The target is a CoA-binding protein from Acidobacteriota.

Target sequence: MTSKPTKAAVDDFLAQDVLALAGASRGGKKFGSVILRELLGKGYRVHPLHPEATELEGRTAYRALADLPEPVGGLVLVVPKPQAAALVGEAAKAGIARVWLQQGAESPEAEALAKEKGLAYVGGECLLMFLRDTGFLHRAHRWVNGVFGRLPA

Starting minibinder: QDLANMSRGQWRRMLRYLAGMERQLRRQLRQVEALLRRLRRRMARRGGRSDDDEDDEDDEFTLEQARAVIRTMLRFVRAMRRAIRRLLAQ

Predicted structure:
């Protein structure tokens, strides 16, 4: 079980202008792609990470945090728990001070590692809820509807 | 959208819309939970030696995210419905 984030931690993360994000997909169908689009639409500069793609949502994508073209204030993780925990470690190595583990990506292991490395940790919340745009419900619901069409019966 | 700036008619229309959305989300939550149960049973039987296991793990994460997103939306919809009911009761 992971701790509930404070309002201060959430506000601090969302005040960063430059972010990195893992969990977007080339087809735009994963929830990480929804989050990426929403952040870009709010004026954030976001650098996606992806193991293979060179571009996602009109942005250059990178294979590793070490490849990023500038320092980032926070890393958004919309990936399974083992991958998220590994990327918390990579964030520490890259000097990234803040991590946001989207709902489903958080774990006691990732939280403990972030605390050990002195990183600010937000886990278990949906980032879209904290953007001032109330369109969250519409965009989230559209993504949910799409999931039913993509998975085998 | 700022609830306090809406008229009473707008509040009532929003309340009806949110009630419909809550019903749809409850149905979708049941569907996601059923799909997740089916997927987990399939994964447990296979023993894990093919590309199907990696696809199943991706699908499991997607379904878990969908469940979490639906639960979050339900909390928000319910809170908004409560807030509007309080405004209408004034």

All structures and binding effects described here are computed predictions, not measurements.

The first trial makes two mutations in the binder's second helix, Val69 to Ile and Phe76 to Tyr. Tighter binding is computed, and this becomes the running best. Ile69 keeps valine's contact with target Phe31 and trades target Val144 for Trp143, while Tyr76 only grazes target Leu137, where phenylalanine sat firmly. A longer hydrocarbon may suit the aromatic surface around position 69, though neither mutation is tested alone.

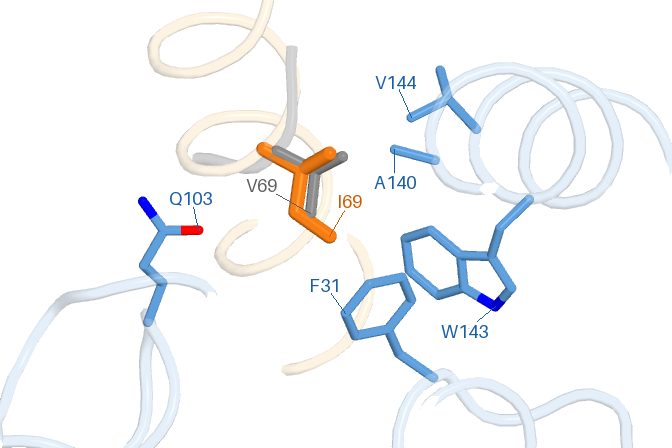
Val69 to Ile near target Phe31, Trp143 and Val144, with the old side chain gray, the new one orange and the target's residues blue. Here and below, any dashes link polar atoms that lie close in one sampled model; a bond that most other predictions lack is treated as absent in the text.

Next come Leu18 to Pro and Arg38 to Lys, in the first helix. The variant shows essentially unchanged predicted binding and is not kept. Position 18 has no lasting hold on the target either way. Lys38 hydrogen-bonds to the backbone of target Ala153, which arginine only brushed, but binder Met21 loses target Leu137.

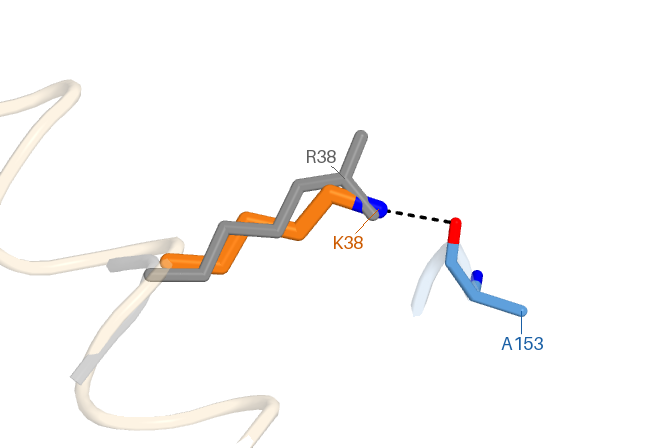
Arg38 to Lys beside target Ala153.

With Leu35 to Phe and Gln65 to Arg, the modelled interaction is severely undermined. Leu35 lay against target Phe148 and Ala153, and Gln65 lightly touched target Phe31, Trp143 and their surroundings. The variant cannot be placed reliably on the target, so there are no new contacts to say whether added bulk or charge is responsible.

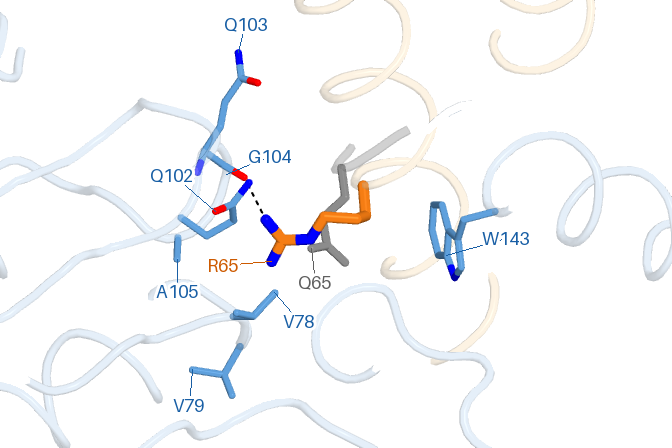
Gln65 to Arg among target Val78, Gln102, Gln103 and Trp143.

Gln65 to Tyr with Ala68 to Met is likely a wash. Tyr65 meets the rings of target Phe31 and Trp143 and hydrogen-bonds to target Gln102 and the Gln103 backbone. Met68 extends alanine's reach from target Gln103 to Gly104. However, binder Phe61 loses target Val78 and Val79, which may cancel the gains, and the running best stands.

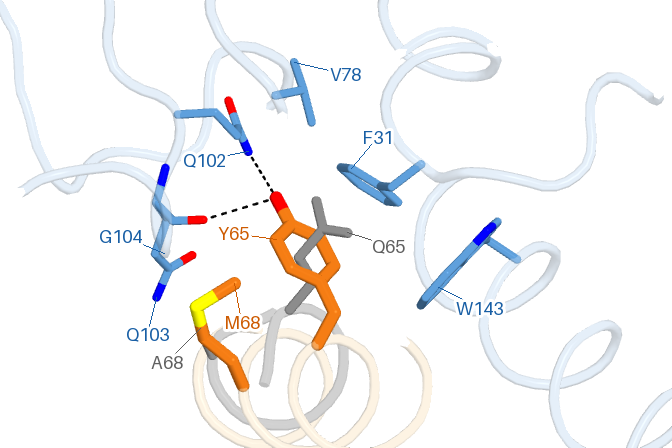
Gln65 to Tyr and Ala68 to Met near target Phe31, Gln102, Gln103 and Trp143.

Arg38 to Gln with Ile69 to Arg is predicted to fall far short of the running best. No trustworthy binding arrangement emerges. Arg38 had only a faint contact with target Ala153, whereas Ile69 nestled against target Phe31 and Trp143, so a charge in that greasy site is the likelier cause.

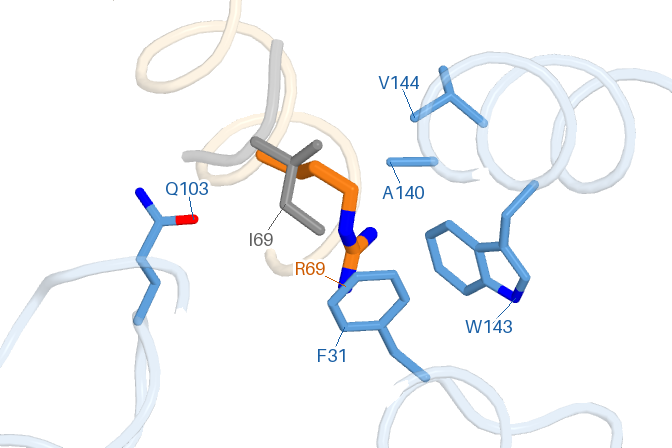
Ile69 to Arg near target Phe31, Trp143 and Val144.

Much weaker binding is computed for Gln28 to Asp with Ile69 to Ala. In the first helix, the shorter Asp28 keeps glutamine's hydrogen bond to target His141 and its contact with Phe148, but loses the bond to Asn145. Ala69 still touches target Phe31 but no longer reaches Trp143, probably leaving a hydrophobic space underfilled.

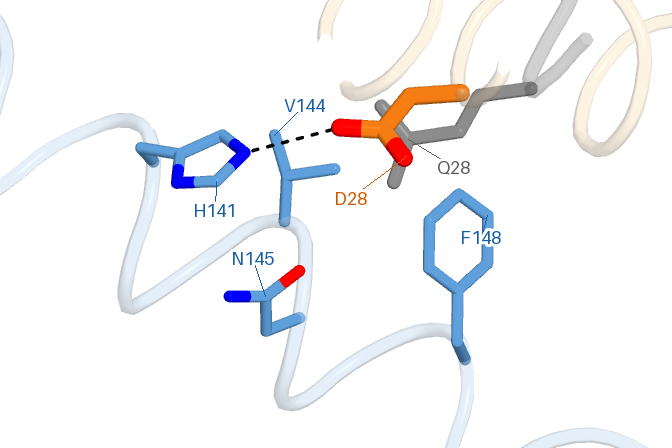
Gln28 to Asp beside target His141, Asn145 and Phe148.

The variant with Asp58 to Ser and Gln65 to Val shows poorer predicted binding. In the second helix, Asp58's salt bridge to target Lys30 becomes a hydrogen bond from neutral serine. Val65 sits more firmly against target Phe31 and Trp143 than glutamine did, but binder Thr72 and Met73 lose target Phe136. Giving up the charge pair may account for part of the drop.

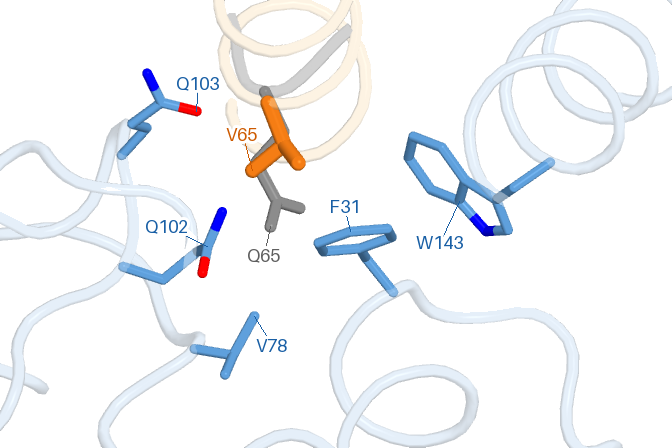
Gln65 to Val near target Phe31, Gln103 and Trp143.

With Tyr17 to Lys and Ala68 to Val, the modelled interaction weakens. Lys17 gives up tyrosine's faint touch on target His138. Val68 lies against target Gln103 as alanine did, but binder Thr72, a helical turn away, loses its hydrogen bond to that residue and its contact with target Phe136. Branched valine may crowd this spot, even though binder Gln65 gains hydrogen bonds nearby.

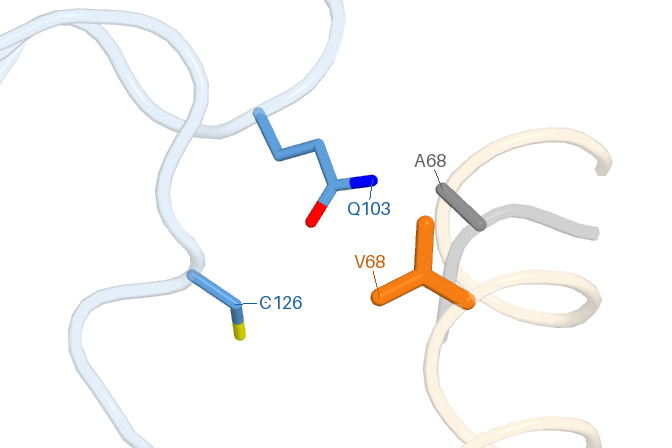
Ala68 to Val beside target Gln103 and Cys126.

Gln24 to Tyr with Ile69 to Gln is likely a major setback. Tyr24 stays against target His141 and adds hydrogen bonds to it and Asn145, while binder Gln28 loses its own bond to His141. Gln69 retains target Phe31 and bonds to Gln103, but lets go of Trp143. A polar amide seems a poor substitute for hydrocarbon here.

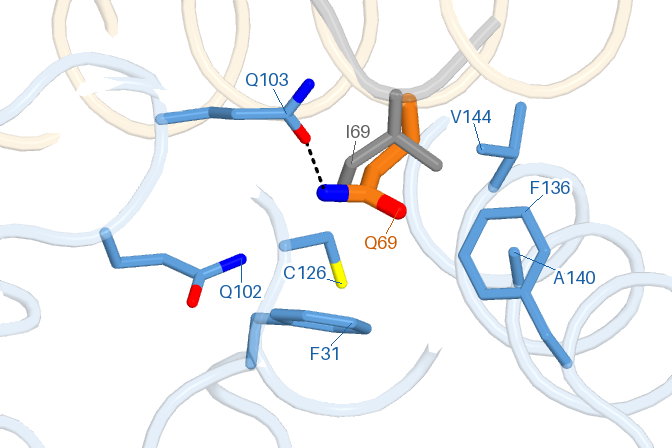
Ile69 to Gln among target Phe31, Gln103, Phe136 and Val144.

Leu35 to Met with Phe61 to Asp underperforms the running best in the prediction. Met35 keeps leucine's contacts with target Phe148 and Ala153 and adds Leu151. On the second helix, Phe61 covered the target loop residues Val78, Val79, Pro80, Gly104 and Ala105, of which Asp61 retains only Pro80. A small, charged side chain is probably ill suited to this nonpolar patch.

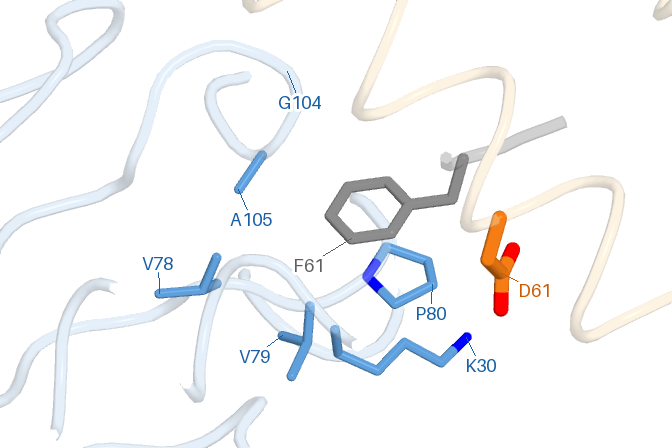
Phe61 to Asp near target Val78, Val79, Pro80, Gly104 and Ala105.

For Leu18 to Pro with Phe61 to Leu, the computed binding is far weaker. Position 18 again stays clear of the target, and proline was tolerated there earlier, so suspicion falls on Leu61. It is hydrophobic but loses target Val78 and Ala105, suggesting that the patch needs a broad ring. The contacts do not explain why this pair fares worse than the one containing Asp61.

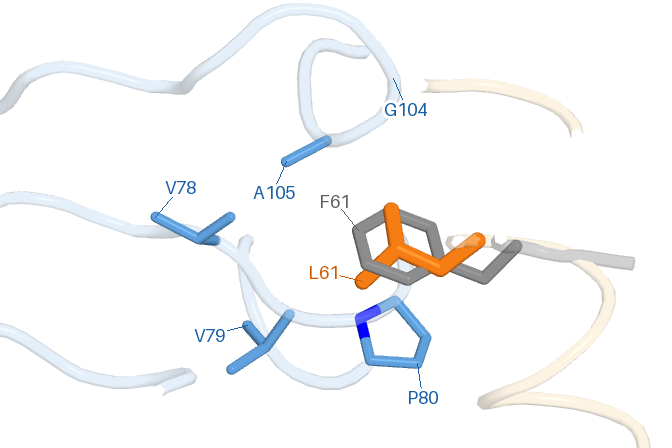
Phe61 to Leu against target Val79, Pro80 and Gly104.

The variant with Leu35 to Met and Ile69 to Leu shows better predicted binding and becomes the running best. Met35 again adds target Leu151. Leu69 holds on to target Phe31 and Trp143 while also reaching Cys126, Phe136 and Val144. Leucine branches farther from the backbone than isoleucine, which may let it fill this pocket more fully, though the credit cannot be split between the mutations.

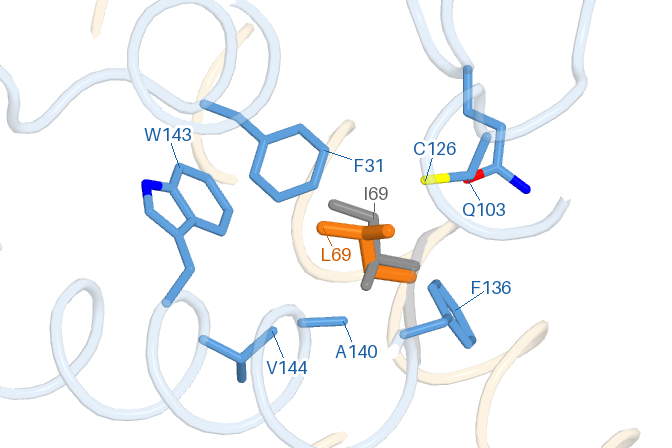
Ile69 to Leu among target Phe31, Cys126, Phe136, Trp143 and Val144.

Gln28 to Asp with Phe61 to Trp leaves the modelled interaction about as strong as before, and is not kept. Trp61 covers the same target loop residues as phenylalanine, consistent with a preference for aromatics. Asp28 stays against target Phe148 but loses the hydrogen bonds to His141 and Asn145. That apparently costs little, which points to Ala69 as the main problem when it accompanied Asp28.

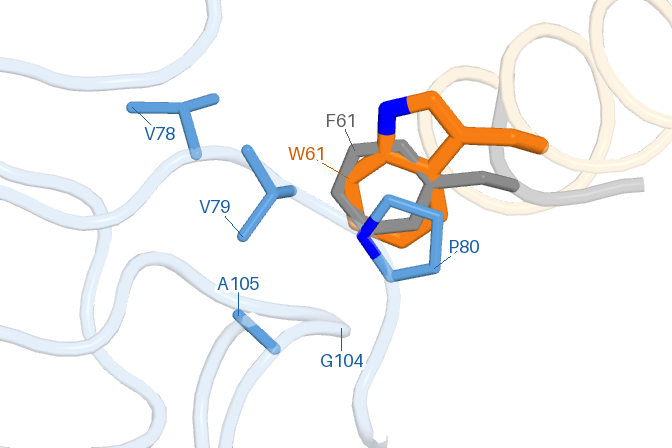
Phe61 to Trp over target Val78, Val79, Pro80, Gly104 and Ala105.

Thr62 to Ile with Thr72 to Met is likely a step backward. Ile62 touches target Trp143, Val147 and Leu151, just as threonine did. Met72 keeps target Met129 and Phe136 and gains Cys126, but has no hydroxyl to bond with Gln103. Binder Asp58 also loses its salt bridge to target Lys30, so extra hydrophobic bulk may not repay the missing polar contacts.

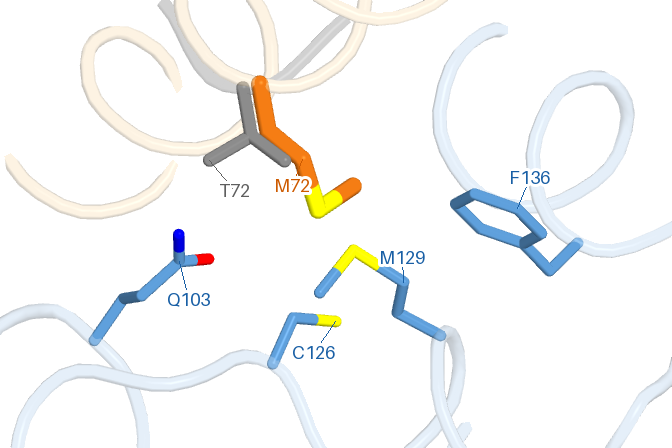
Thr72 to Met near target Gln103, Cys126, Met129 and Phe136.

Met21 to Phe with Gln65 to Glu is predicted to roughly match the running best, which stays in place. In the first helix, Phe21 settles against target Leu137 and His141, where methionine only skimmed His141. Glu65 rests on target Trp143 like the similarly shaped glutamine. Neither the added ring nor the added charge has an evident net effect.

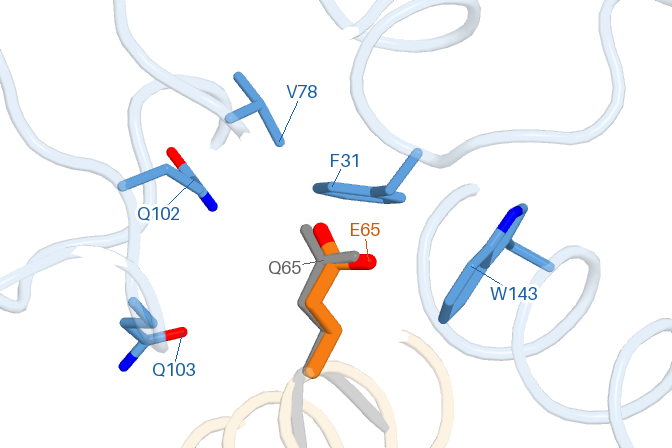
Gln65 to Glu near target Phe31, Gln103 and Trp143.

Nearly unaltered binding is computed for binder Gln28 to Asp with Gln31 to Arg, and these are not kept. Both positions still lie against target Phe148, while Asp28 again forfeits the hydrogen bonds to target His141 and Asn145. Those bonds appear dispensable in this setting.

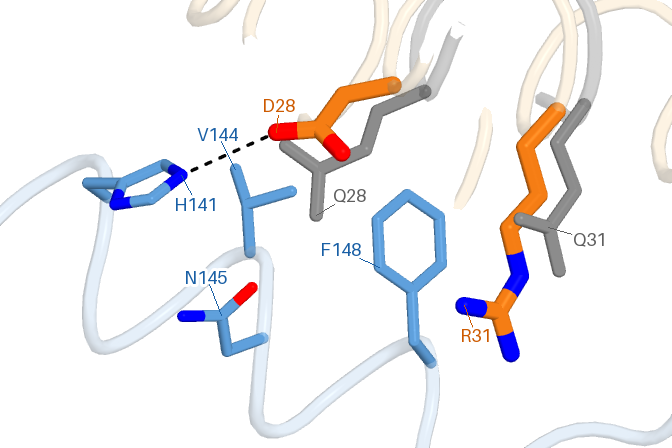
Binder Gln28 to Asp and Gln31 to Arg beside target His141, Asn145 and Phe148.

The best design overall carries Leu35 to Met, Val69 to Leu and Phe76 to Tyr. Its interface is modelled with confidence, and its predicted binding is far better than that of the starting design.

Final sequence: QDLANMSRGQWRRMLRYLAGMERQLRRQLRQVEAMLRRLRRRMARRGGRSDDDEDDEDDEFTLEQARALIRTMLRYVRAMRRAIRRLLAQ

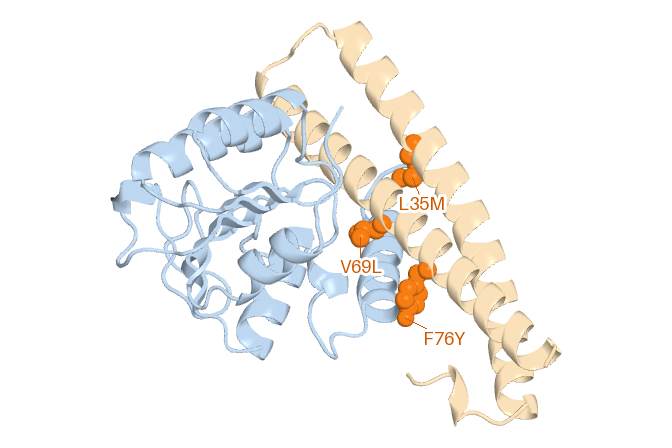
The whole final complex, with the target pale blue, the binder pale orange and the side chains that differ from the start as orange spheres.

Against this target, the predictions favor well-fitted hydrophobic side chains on the binder's second helix. Position 69 does best with leucine in the pocket lined by target Phe31, Phe136, Trp143 and Val144, and position 61 with Phe or Trp across the target loops around Pro80 and Gly104. Binder Met73 and Tyr76 cover target Leu137, while on the first helix, Val32 and Met35 provide nonpolar contact with target Phe148.

Among polar contacts, the predictions favor keeping binder Asp58 opposite target Lys30 and binder Thr72 bonded to target Gln103. Binder positions 21, 28 and 31 appear more forgiving. The choices to avoid, all tested only in pairs, are tiny, polar or charged residues at 69, nonaromatic ones at 61, and possibly valine at 68 or Phe35 combined with Arg65.